Engineer: The target is a histidine kinase from Burkholderiaceae, with this sequence: MHIGRISTQPVESCTAECSAFELADRMRHAHVGDIVVIEYRNGEAIPIGLVTDRDLVIEVMARGDDPGDVTAGQIMSRGLVVVSDTDEIGVALEEMRRSGIRRLPVVDDAGRLAGIVTLDDIVEHLAGLLGGVAEVGKLQQIEEQRFRA

The starting design is a 64-residue minibinder: MKPTEMDLLEMEMVVYRQIEAVFAEKPEGKKSKKAQAKALEELRAELARLRKEYREVRRENKAQ

Predicted starting complex, target first:
């Protein structure tokens, strides 16, 4: 199963110039816990960082900084970890485990932001597969009973 | 009347969203790309001006 099939779109994103105040406002209105920081290269949106609601608490509120005076570029995590939309789900799971994160930006073959994948998305997909396995077993039992009657 | 801290934050949010809108248009051709670059330069200058004014008003308010 390719990540591109289960990733969420549209992705909430901003440029590095976005203030922490705007980040919080956008998170509240879009009901998301993170915003992907992008840079436009040749008109294409390239992910360069991530800001989470936890980052706003730790890097702005706890430091006593004014959210109107701090930007996404100043607080975002550098060394962004991404996965390809053509990677298998197992690649995303291993990266989440290794990095201790629950959400990964998804890129296409040109490195353009294509979506976001979450641990919850993967769990929901796997739960669907387990439900299908149970239905196959149920059908086998029904078939057995029919032939014996 | 002198703008409040909140007035200035709202104004810079409008300008920032205009910057995002300019990027979303994806111009075609050399003249359109030059016009985009000029528009972005002007919007970024305005954003910087508003942010500077915000800091000045905030500093004055805290100096009481």
């Amino acid at each position: 199963m390719h990540i591109g099939r289960i990733s969420t779109q549209p992705v909430e994103s901003c440029t590095a110039e976005c203030s922490a105040f705007e980040l919080a406002d956008r998170m509240r209105h879009a009901h998301v816990g993170d915003i992907v920081v992008i840079e436009y290269r040749n008109g294409e949106a390239i992910p360069i960082g991530l800001v989470t609601d936890r980052d706003l608490v730790i890097e702005v509120m706890a430091r006593g900084d004014d959210p109107g005076d701090v930007t996404a570029g100043q607080i975002m995590s550098r060394g962004l970890v991404v996965v390809s939309d053509t990677d298998e789900i197992g690649v995303a799971l291993e990266e989440m485990r290794r990095s201790g994160i629950r959400r990964l930006p998804v890129v296409d073959d040109a490195g353009r932001l294509a979506g976001i994948v979450t641990l919850d998305d993967i769990v929901e997909h796997l739960a669907g597969l387990l439900g299908g396995v149970a239905e196959v077993g149920k059908l086998q039992q029904i078939e057995e009973q029919r032939f014996r009657a | 009347m002198k703008p409040t801290e909140m007035d200035l934050l709202e104004m810079e949010m409008v300008v920032y969203r205009q910057i995002e809108a300019v990027f979303a248009e994806k111009p075609e051709g050399k003249k359109s790309k030059k016009a985009q670059a000029k528009a972005l330069e002007e919007l970024r200058a305005e954003l910087a001006r508003l942010r500077k004014e915000y800091r000045e008003v905030r500093r004055e308010n805290k100096a009481q």

Analyst: Every structure and every change in binding described here is predicted, not measured.

Engineer: The first step is M6F, in the binder's first helix. What does it do?

Analyst: By the model, it makes the design less likely to bind, so the start remains our reference. Binder M6 rests against target F21, and with phenylalanine there the binder has no reliable placement. A flexible methionine may fit against that ring more easily than another rigid ring can.

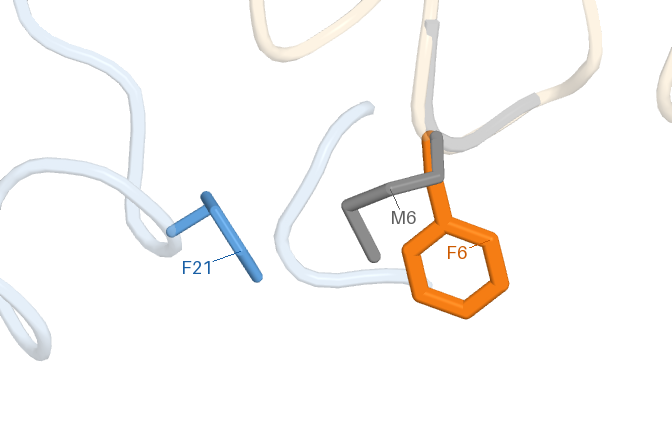
M6F beside target F21, with the variant laid onto the earlier pose, the old side chain in gray, the new one in orange and the target in blue. Only one of the repeated predictions is pictured each time, with dashes for its possible hydrogen bonds; some don't hold up in repeat predictions, and the text doesn't count them.

Engineer: What about E20D, which keeps the negative charge?

Analyst: Binding becomes far less likely in the prediction, and the swap is dropped. Binder E20 forms a salt bridge with target R26, whereas the aspartate variant has no dependable pose. Aspartate is one carbon shorter, which suggests that reach matters as well as charge.

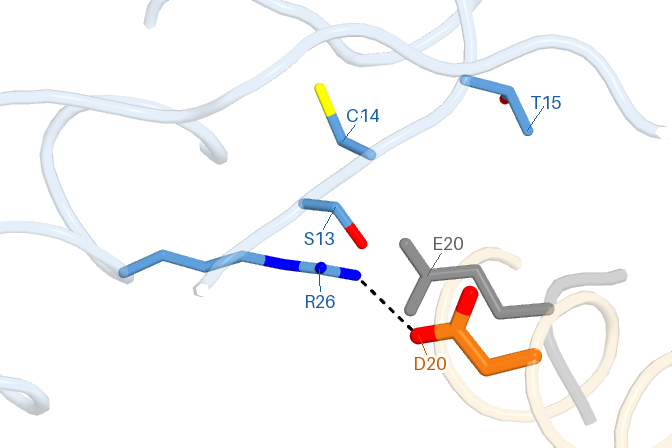
E20D with target S13, C14, T15 and R26.

Engineer: How does Y16T fare, on the same helix?

Analyst: The model finds it far more likely to bind, and it becomes the reference. Binder Y16 hydrogen-bonds to target T15, including its backbone, and lies against E17, C18 and E22. Threonine trades all that for a hydrogen bond to target E22, while binder M13 gains contact with target D25.

There are other losses: binder R17 gives up its salt bridges to target E22 and D25, and binder R44 stops pressing against target E17, though their salt bridge stays. A plausible reading is that tyrosine crowds this spot, and a small polar residue lets the helix settle better.

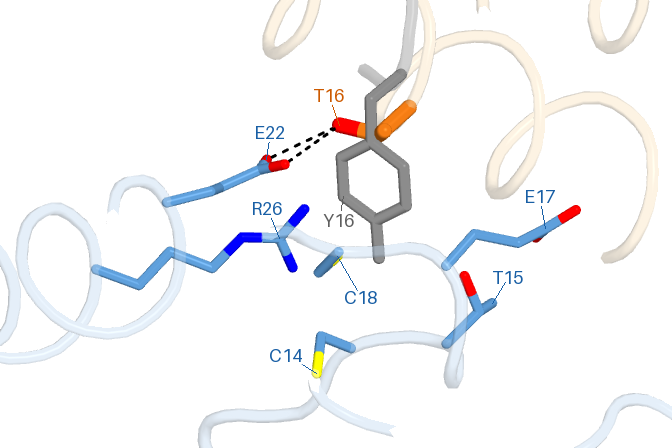
Y16T among target C14, T15, E17, C18, E22 and R26.

Engineer: And R58S, in the binder's second helix?

Analyst: That design is predicted to be far less likely to bind than the reference, so arginine stays. Binder R58 lies against target D66 and forms a salt bridge with it. Serine has neither the length nor the charge to do so, which may be why no convincing complex emerges.

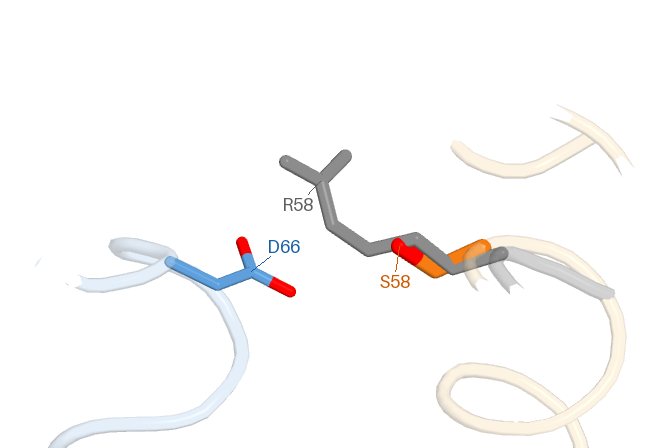
R58S near target D66, with the variant laid onto the earlier pose.

Engineer: What happens with L9I+A24L?

Analyst: The modelled chance of binding falls sharply, and neither swap is kept. Binder L9 sits against target F21, while binder A24 has no steady target contact. The variant cannot be placed with confidence. Isoleucine branches near the backbone and may fit F21 poorly, but the larger residue at 24 could also be responsible.

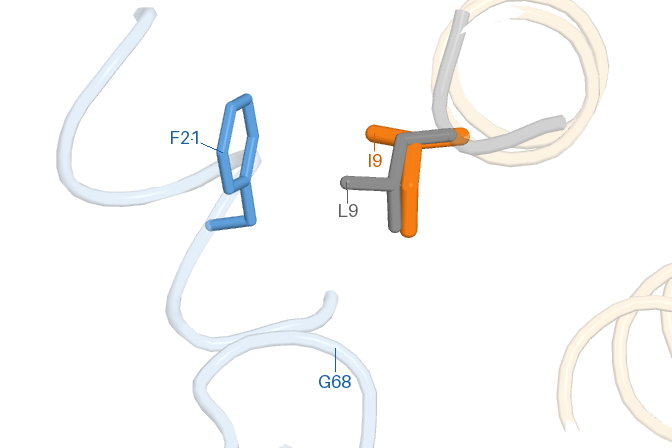
L9I, from L9I+A24L, with target F21 and G68.

Engineer: And with L9I+A24Y?

Analyst: This is also far less likely to bind by the model, and the reference stands. The pose is again uncertain, so what becomes of the contact between binder position 9 and target F21 is unknown. The shared L9I is a suspect, but both variants also add bulk at 24, so neither cause is isolated.

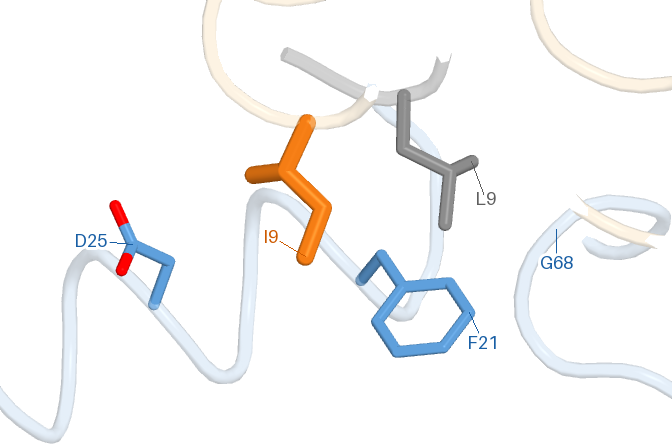
L9I, from L9I+A24Y, with target F21, D25 and G68.

Engineer: What does R44H do in the second helix?

Analyst: It leaves the predicted likelihood of binding about the same, and the reference keeps arginine. The salt bridge from binder R44 to target E17 becomes a hydrogen bond from histidine. A polar partner seems to be enough here, even without a full positive charge.

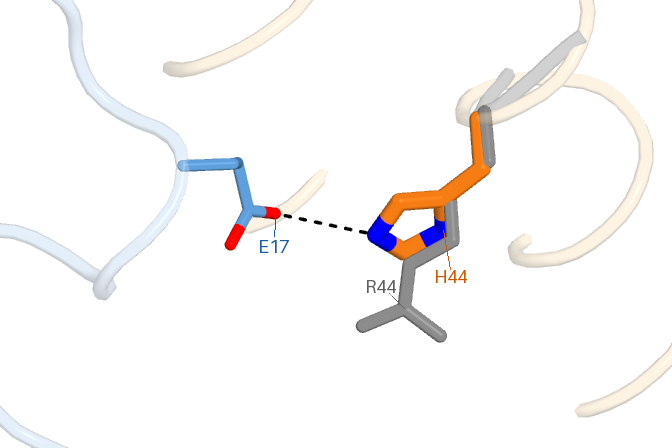
R44H beside target E17.

Engineer: E41K reverses a charge on that helix. How does it come out?

Analyst: More likely to bind, according to the model, so E41K joins Y16T in the reference. Neither glutamate nor lysine at binder position 41 touches the target steadily, so the contacts do not explain the gain. The target site is rich in acidic residues, and a more positive binder may suit it at a distance.

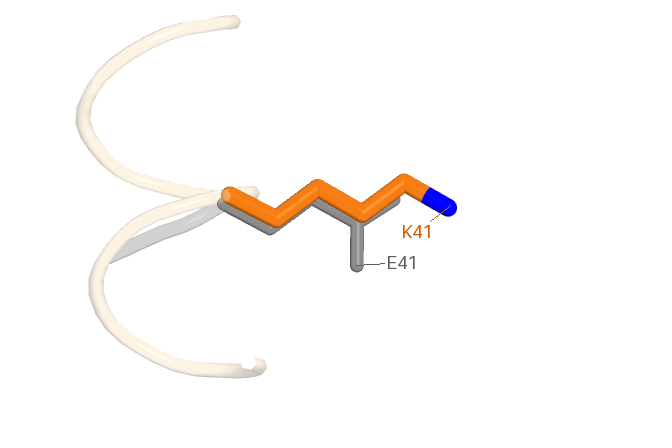
E41K, with no target residue close enough to be drawn.

Engineer: What about S32A?

Analyst: The model sees essentially no change in the chance of binding, and serine stays. Binder position 32 has no lasting target contact with either residue. Alanine generally favors helices, but no benefit shows here.

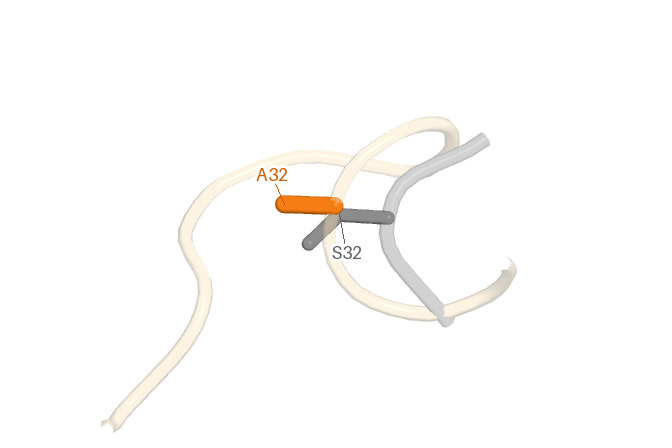
S32A, with no target residue near enough to appear.

Engineer: And R59K?

Analyst: It is about as likely to bind as the reference in the prediction, and is not carried forward. Unlike its neighbor R58, binder R59 has no steady partner on the target. Lysine has none either and preserves the charge, which fits the unchanged result.

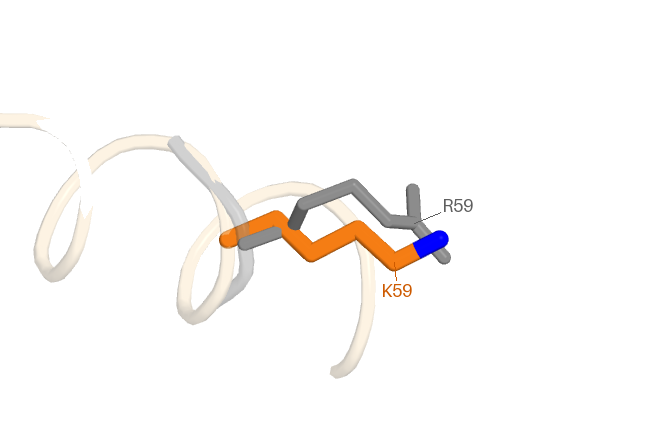
R59K, with no target residue within drawing range.

Engineer: How does the design respond to R55P?

Analyst: It becomes far less likely to bind by the model, so the swap is set aside. Binder R55 contacts target D69 through a salt bridge, and the proline variant has no trustworthy pose. Proline removes the charge and tends to break helices, and either effect could account for the drop.

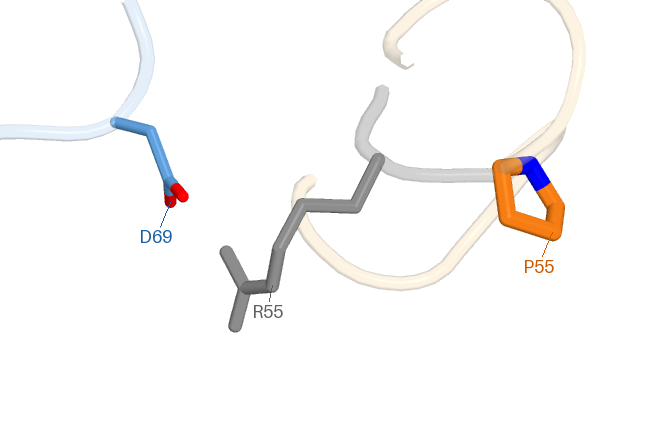
R55P near target D69, with the variant laid onto the earlier pose.

Engineer: Back at binder position 16, what does T16L give?

Analyst: A design the model considers far less likely to bind, so threonine remains. Leucine loses the hydrogen bond to target E22 and leans on target E17 and C18, while binder R17 stops resting against target R26. Tyrosine also lies against E17 and C18, so both comparisons suggest that this position prefers a small hydrogen-bonding side chain to a bulky one.

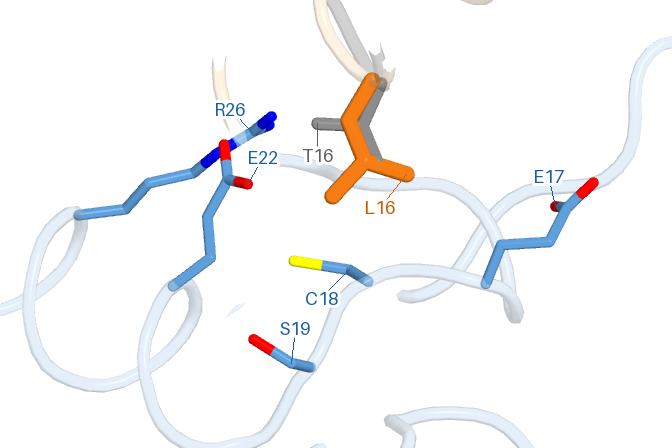
T16L among target E17, C18, S19, E22 and R26.

Engineer: What is the result of M13P+E20Q?

Analyst: Predicted binding is far less likely, and the reference is unchanged. Binder M13 nestles against target F21, E22 and D25, while binder E20 pairs with target R26 and touches Y40. No reliable pose survives the swaps. Proline may distort the helix and glutamine cannot form the salt bridge, but their effects cannot be separated.

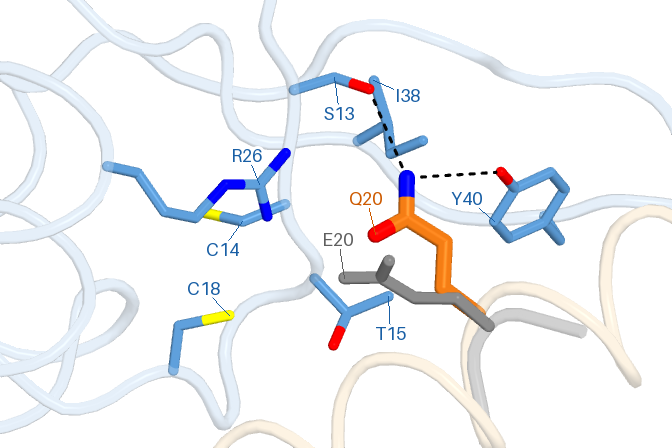
E20Q, from M13P+E20Q, with target residues including C18, R26, I38 and Y40.

Engineer: And M13R+E20L, at the same positions?

Analyst: By the model, this pair too is far less likely to bind, and it is discarded. The binder's placement is unresolved, so only the old contacts offer clues. Arginine brings a charge to where methionine meets target F21, and leucine removes the acid that pairs with target R26. Either could be costly.

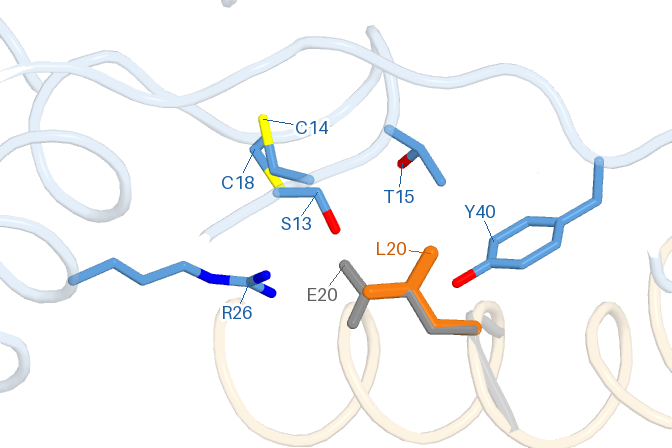
E20L, from M13R+E20L laid onto the earlier pose, with target residues including C18, R26 and Y40.

Engineer: How about M13N+V57A?

Analyst: The predicted chance of binding drops steeply, so neither swap stays. Again there is no dependable complex. Asparagine is shorter and more polar than methionine and may cover target F21, E22 and D25 poorly. Binder V57 has no steady target contact, which points toward position 13, although V57A could affect the binder's own fold.

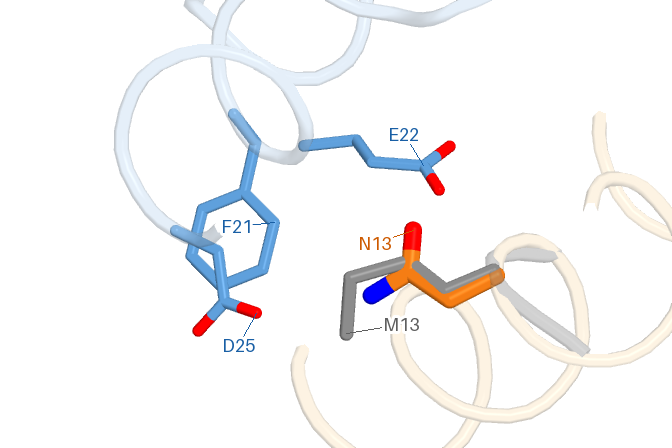
M13N, from M13N+V57A laid onto the earlier pose, with target F21, E22 and D25.

Engineer: What comes of F23A+E25Q, around the end of the first helix?

Analyst: The model makes it more likely to bind, and both swaps enter the reference. Binder position 23 still meets target Y40 as alanine, and binder A24 now meets it too. Binder position 25, in the loop, only grazes target G43 before and after. The smaller side chain may let the helix approach Y40, and losing a negative charge may suit the acidic site, but neither swap can take the credit alone.

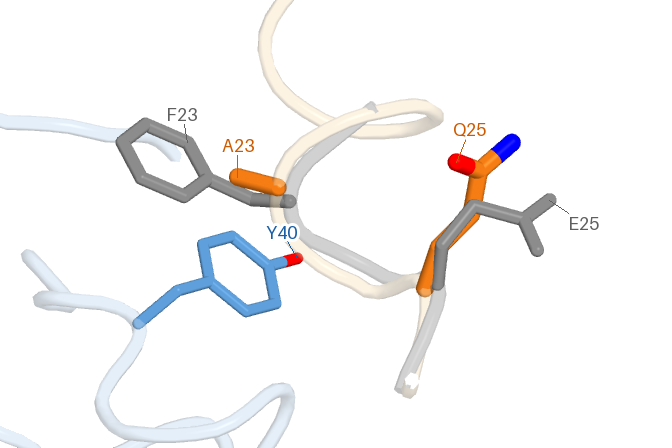
F23A+E25Q with target Y40.

Engineer: And the step R17S+A23Y?

Analyst: Far less likely to bind, says the model, so the reference holds. Binder R17 now forms a salt bridge with target E12 and lies against target R26 despite their like charges, whereas serine makes no steady contact. Tyrosine at binder position 23 still touches target Y40, but binder A24 no longer does, and binder E20 ends up near the like charge of target E22. The lost salt bridge and the restored bulk may both contribute.

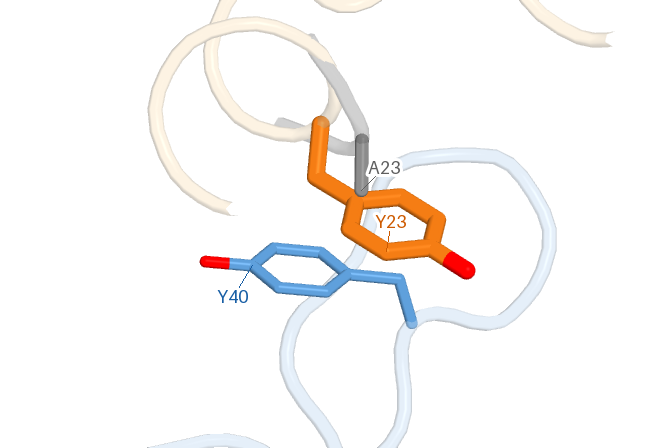
A23Y, from R17S+A23Y, with target Y40.

Engineer: Which design is best overall?

Analyst: The one carrying Y16T+F23A+E25Q+E41K. By the model it is far more likely to bind than the start, and its interface is predicted with confidence. Its sequence is: MKPTEMDLLEMEMVVTRQIEAVAAQKPEGKKSKKAQAKALKELRAELARLRKEYREVRRENKAQ

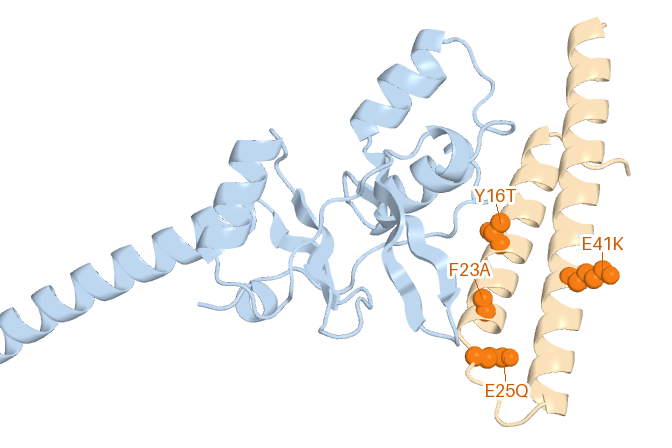
The whole final complex, with the target in pale blue, the binder in pale orange and the side chains that differ from the start as orange spheres.

Engineer: So what does this target want from a binder?

Analyst: On the binder's first helix, the predictions favor nonpolar M6, L9 and M13 around target F21, a small polar threonine at 16 for target E22, and a glutamate at 20 long enough to reach target R26. They also favor binder R17 near target E12 and alanines at 23 and 24 against target Y40, although the evidence for positions 9, 13, 17, 23 and 24 comes only from paired swaps.

Elsewhere they favor positive side chains facing the target's acids: binder R44 with target E17, R55 with D69, and R58 with D66. Histidine serves about as well at 44, and lysine is preferred to glutamate at 41 without any steady contact. The final model also has binder K26 pairing with target E44, binder L47 and R51 meeting target E17, and binder Y54 against target D66 and G68, though no step tests these.

The predictions disfavor bulk at binder position 16, phenylalanine at 6, a shorter acid at 20, serine at 58 and proline in the contacting helices. With less certainty, they also argue against large side chains at 23 and 24.